# A nanobody against a bacterial YcfA-like protein

Our target is a bacterial YcfA-like protein: MPSVKKILEKIERNPKNVKFHELAKVCEHYFGLPRQRGSHLIYQTPWPGDPRVNIQNKNGMAKPYQVRKALEAIKKKEEMDDDRP

Our starting nanobody, numbered sequentially like the target, is: QLQLVETGGGLVKPGGSLRLSCVVSGFRVSTATLAWVRQAPGKELEWVSSIRGTLGIIYYEDSVKGRFTISTDNAKNTLYLQMSSLKPEDTAVYYCARNRGYDIRDISYFDHWGQGTQVTVSS

This is the structural model for those sequences.
Amino acid sequence: MPSVKKILEKIERNPKNVKFHELAKVCEHYFGLPRQRGSHLIYQTPWPGDPRVNIQNKNGMAKPYQVRKALEAIKKKEEMDDDRP
Amino acid sequence: QLQLVETGGGLVKPGGSLRLSCVVSGFRVSTATLAWVRQAPGKELEWVSSIRGTLGIIYYEDSVKGRFTISTDNAKNTLYLQMSSLKPEDTAVYYCARNRGYDIRDISYFDHWGQGTQVTVSS
């Protein structure tokens, strides 16, 4: 089973061609379980307001702009998680 | 105040080795995405390598794979580039930079840069 590290590397190499389930696995690792609304998965972030991490299944693929926002959110989350007890 | 400071450049013969260092203050290398970028004389900036601190994911431009090694020392808050099998075409000013953008290689989104260190590979 590919690790989150390997999936994230794959996504970052080609963010325009990302399978929905791969993005969902990475988002779940960073943000926990999503709410599901139809073809959308909506993840909570630890910061107030928008953007939220919202990804949509489009014929098995993630939309490129949602991939970009998820990658930015992941970097923000990583920098915030420095001093965990 | 964020700061990146490169050292370790110099003159070396083809086939030689150098180790570049980038000392970081104001943020942690352990949680950042950091990159080496170079500019050869008369050329545009060229992305060389990146590392994601948290998971240790490493990327290389094709022409340096197998010759260059990117790494970090979290205790010293320092990024390294170990260069070996150096060629004249590796001659450039080498910069370290932080990438806050989604694209690992698009240097237009790199938000903080060091001053650069000169590497010259010549007979």

Every structure and outcome here is computed, and none is measured.

## CDR2 and CDR3 around target E12

Under our first substitution, R52V, the predicted affinity moves downward. The binder's R52, in CDR2, lies against target L8, E12 and K75 and forms salt bridges with E12 and E78. With valine, no reliable binding arrangement emerges. We can infer that a short, neutral side chain cannot replace a long, positive one between two acids.

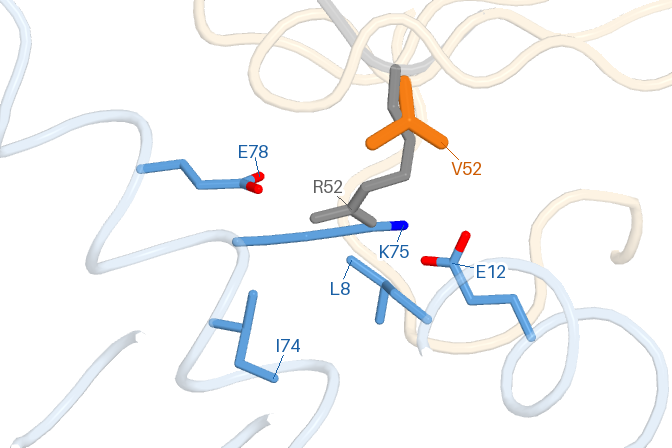
R52V laid onto the earlier pose near target L8, E12, K75 and E78, with the old side chain gray, the new one orange and target residues blue. Throughout, dashed lines are the polar contacts of just the one model drawn; the discussion ignores those that don't recur across predictions.

If we make I104F in CDR3, the nanobody is predicted to bind more strongly. Isoleucine only grazes target E12, whereas phenylalanine rests against it, probably because the broad ring covers more of the glutamate's carbon stem. This mutant becomes the running best.

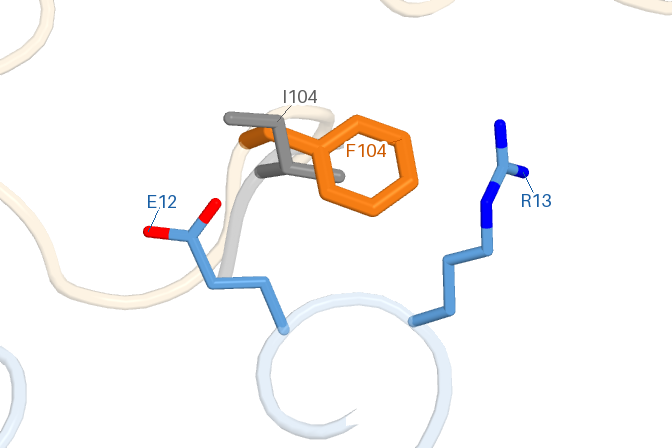
I104F beside target E12 and R13.

Next door, the modelled effect of R105E is much weaker engagement. The binder's arginine only brushes target E12 and R13, yet the glutamate mutant cannot be placed with confidence. Such faint contacts hardly explain the loss, although repulsion from E12 may contribute.

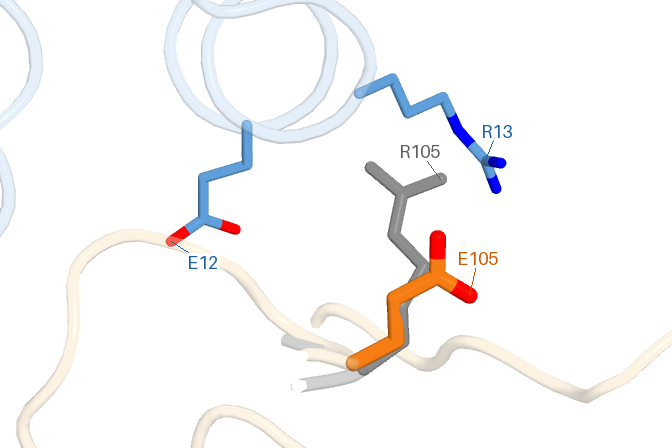
R105E beside target E12 and R13.

## The CDR2 tip and the periphery

Introducing L55F in CDR2 raises predicted binding. Leucine touches target K5 and makes a backbone hydrogen bond to it. Phenylalanine keeps both interactions and also reaches target V4 and L8, so wider hydrophobic contact may help in this setting. We carry it forward.

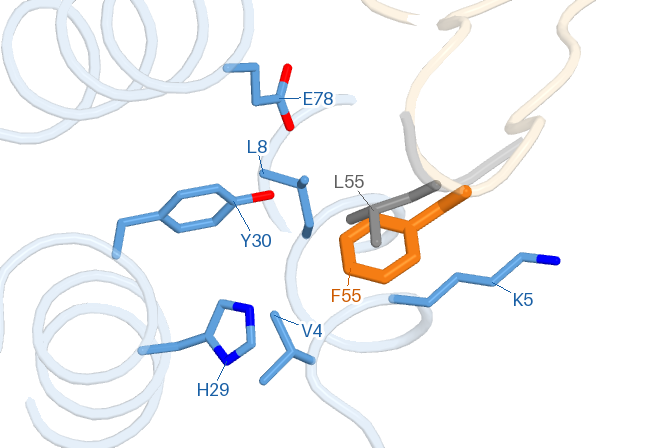
L55F among target V4, K5, L8 and Y30.

As a variant of the running best, the mutant combining A32S, T54Y and F55L is a stronger predicted binder. In CDR1, position 32 loses a faint contact with target E79, while position 55 gives up target V4 and L8. At 54, threonine meets only target E78, but tyrosine also lies against the target's loop residues D81 and R84, with a hydrogen bond to D81 and a backbone hydrogen bond to R84. That reach is a plausible benefit, though this mutant cannot separate the substitutions. We keep all three.

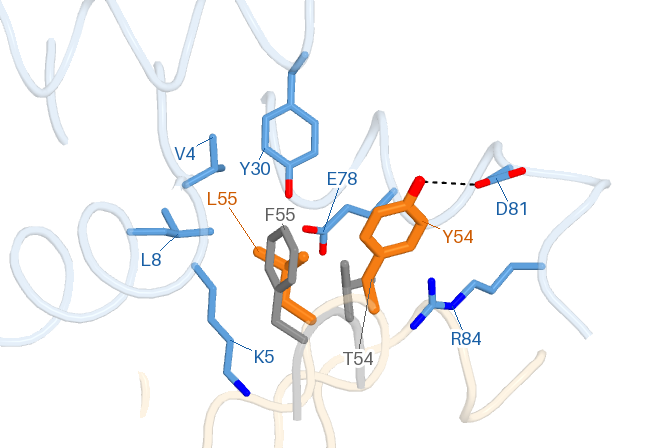
F55L and T54Y with target K5, L8, E78, D81 and R84.

Under Y109E, in CDR3, the computed affinity hardly moves. Neither side chain holds a lasting contact with the target, which probably explains the tolerance. The binder's Y102 picks up target P15, but the running best stays as it is.

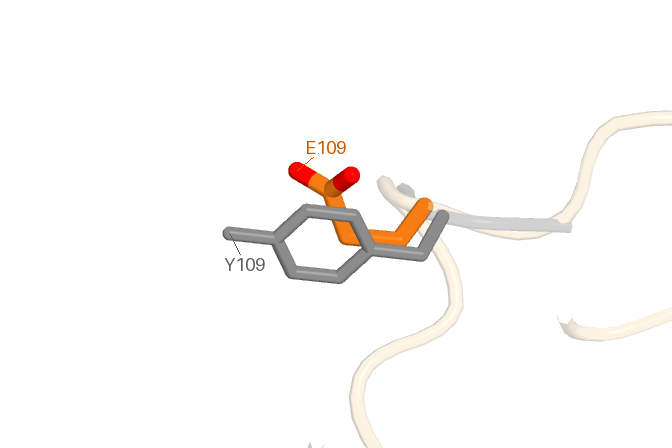
Y109E, with no target residue near enough to draw.

## Along the target's helices

If we apply S32A, T33Q and Y59Q together, the nanobody is expected to bind far less strongly. Position 32 stays out of steady contact, and 33 trades packing against target K75 for a hydrogen bond. In CDR2, Y59 lies across target E9, E12 and R13 and hydrogen-bonds to E12, whereas glutamine offers just a hydrogen bond to R13. Contacts also shift around the binder's T31 and Y54. Losing the ring at 59 may be costly, but we cannot assign the blame here.

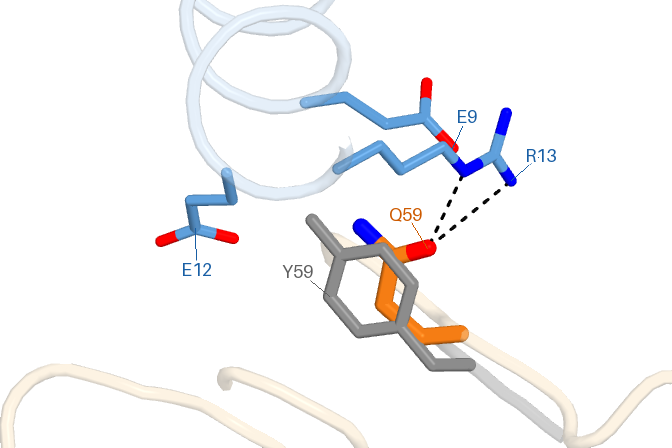
Y59Q facing target E9, E12 and R13.

The predicted effect of R52D, Y54H and N99D is greatly reduced engagement, with no dependable model of the complex. Aspartate puts a negative charge where binder R52 pairs with target E12 and E78, so repulsion is plausible. But we also replace the tyrosine that reaches target D81 and the CDR3 asparagine with a backbone hydrogen bond to target K75, and any of these changes could contribute.

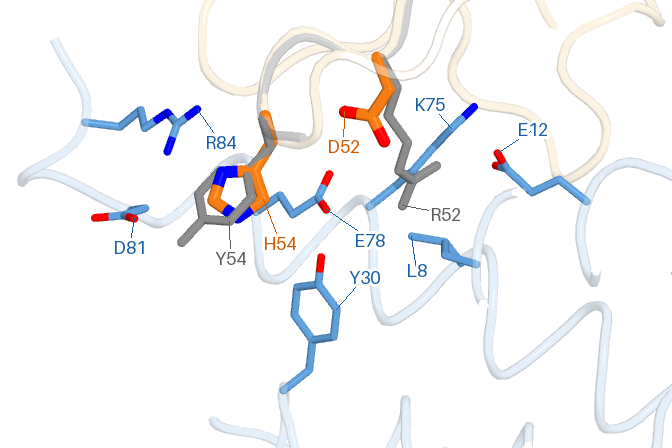
R52D and Y54H laid onto the earlier pose, with target E12, E78, D81 and R84.

Introducing G101E in CDR3 lowers predicted binding. This position keeps its backbone hydrogen bond to target K75, but the new carboxylate sits near target E72, which probably repels it. The binder's N99 also loses its bond to K75, and Y54 its packing against target D81. New contacts from binder R28 and Y102 apparently do not compensate.

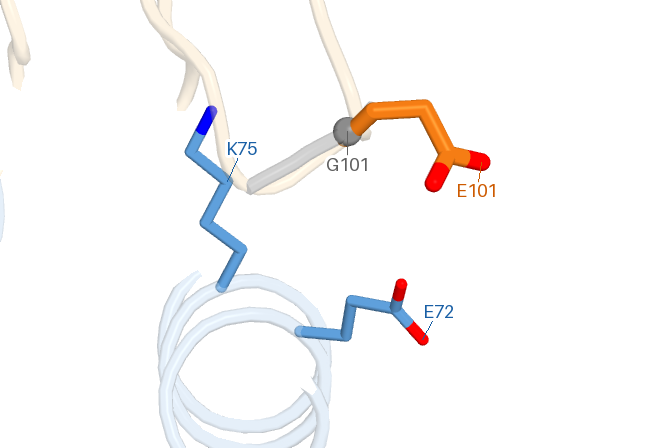
G101E near target E72 and K75.

## CDR2 and the loops beside it

As a variant of the running best, L55W is predicted to be about equally effective. Tryptophan retains leucine's interactions with target K5, touches V4 and hydrogen-bonds to target Y30 and E78. Notice that added contacts need not bring an advantage, and these do not tell us why. We keep leucine.

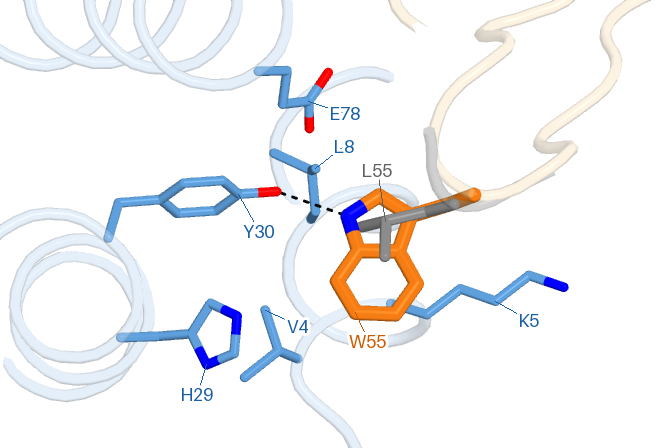
L55W among target V4, K5, Y30 and E78.

Under T31K, R52Y and R100H, the predicted affinity drops steeply, and the binder's placement becomes uncertain. In the running best, T31 rests on target R84, R52 pairs with target E12 and E78, and R100 forms a salt bridge with target E79. The mutant removes both arginines and puts a positive charge near R84. Poorer charge matching is a reasonable inference for the group.

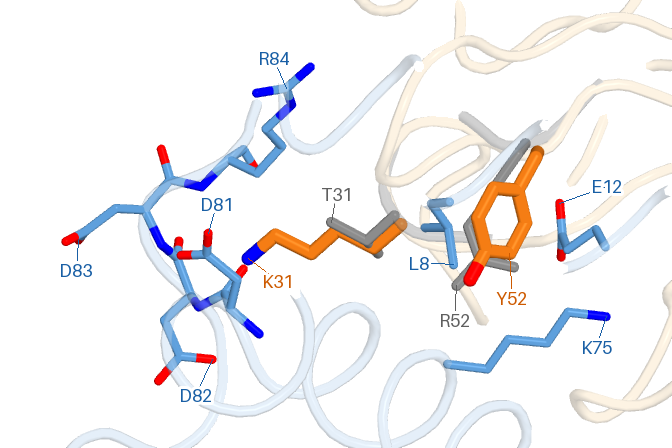
R52Y and T31K laid onto the earlier pose, with target E12, K75, D82 and R84.

The computed effect of Y54H alone is reduced engagement. Histidine still meets target E78, but loses tyrosine's packing and hydrogen bonds at D81 and R84, even as binder T31 gains target D82. Threonine also stops at E78, so tyrosine's length and hydroxyl seem to suit this position.

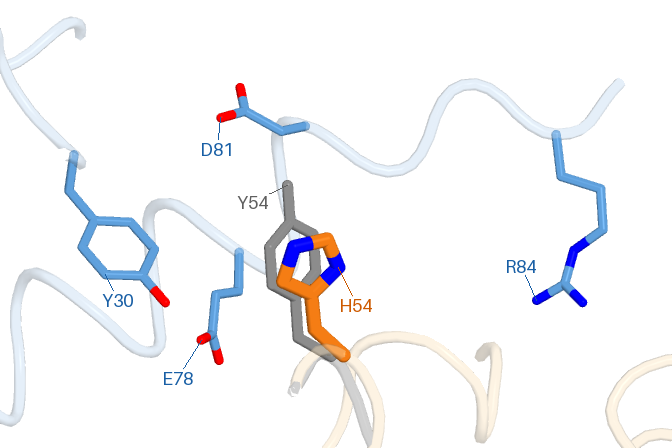
Y54H with target Y30, E78, D81 and R84.

If we make Y59D, the nanobody is predicted to bind far less strongly. Tyrosine spans target E9, E12 and R13, while the aspartate mutant yields no convincing complex. Like glutamine, aspartate lacks the ring's broad surface, and it probably adds repulsion from the two glutamates.

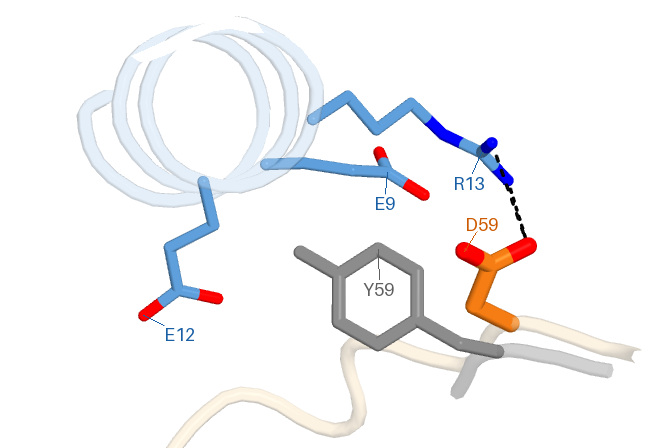
Y59D with target E9, E12 and R13.

Introducing G53Q in CDR2 lowers the expected binding. Glycine just skims target R84, and glutamine finds no stable partner. Nearby, binder I57 loses target L8, while binder G56 gains a backbone hydrogen bond to target K5. These shifts suggest that a side chain here disturbs the loop's shape.

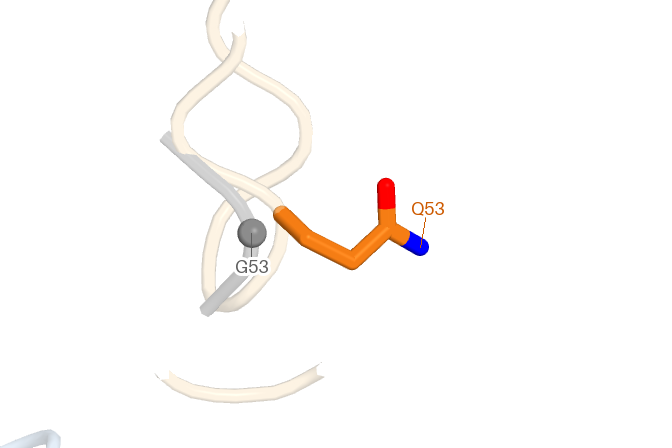
G53Q, with no target residue close enough to show.

## Across the three binding loops

As a variant of the running best, the mutant with S30Q, N99M and R100K is a much weaker predicted binder. Beforehand, S30 hydrogen-bonds to the backbone of target P85, N99 has its backbone bond to target K75, and R100 pairs with target E79. Afterwards, we have no trustworthy arrangement to inspect. Lysine preserves the positive charge, and the contacts cannot tell us which substitution is responsible.

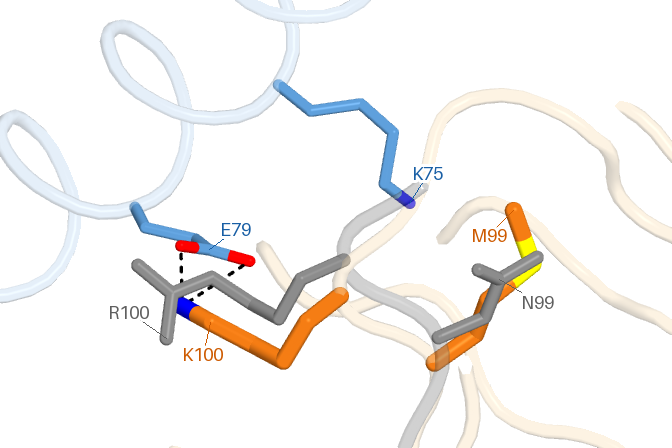
R100K and N99M with target K75 and E79.

Under L55I, the modelled affinity stays about level. Isoleucine touches target L8 as well as K5, and the backbone hydrogen bond to K5 passes from binder position 55 to G56. Touching L8 is therefore no guarantee of a gain, and phenylalanine's earlier advantage may depend on its shape or on having threonine at 54. Leucine stays.

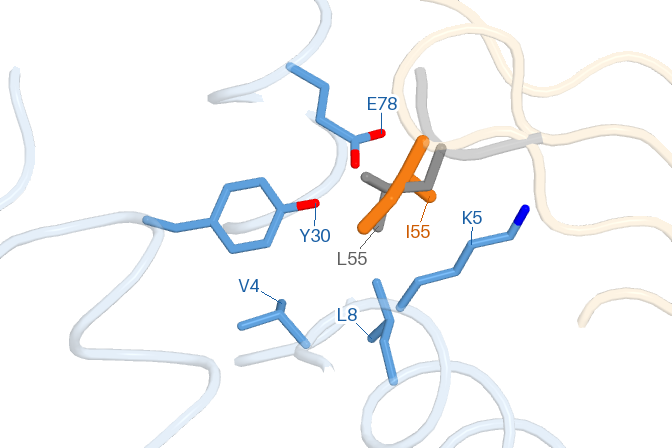
L55I among target V4, K5, L8 and Y30.

## The whole interface

The overall best design carries A32S, T54Y and I104F, with position 55 back at leucine. It is predicted to bind far better than the start, with moderate confidence in the modelled interface.

Its sequence is: QLQLVETGGGLVKPGGSLRLSCVVSGFRVSTSTLAWVRQAPGKELEWVSSIRGYLGIIYYEDSVKGRFTISTDNAKNTLYLQMSSLKPEDTAVYYCARNRGYDFRDISYFDHWGQGTQVTVSS

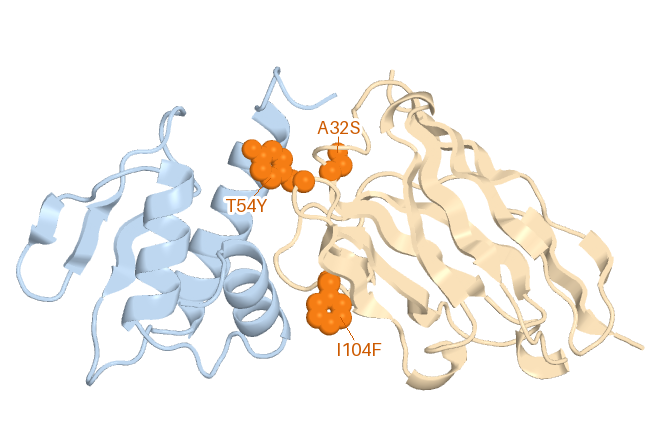
The final complex, with the target pale blue, the binder pale orange and side chains that differ from the start as orange spheres.

So what does this target want? The predictions favor positive and aromatic side chains against its acidic patches. On the binder, that means arginine at 52 between target E12 and E78, tyrosine at 59 across target E9, E12 and R13, phenylalanine at 104 against E12, and tyrosine at 54 reaching target D81 and R84. The favored design also retains R100 opposite target E79 and N99 beside target K75, although neither is tested alone.

Binder position 55 accepts several hydrophobic side chains, and 109 tolerates glutamate. Elsewhere, the predictions favor keeping glycine at 53 and 101 and arginine at 105, and avoiding acidic side chains at 59, 101 and 105, and probably 52, where they would face the target's own glutamates.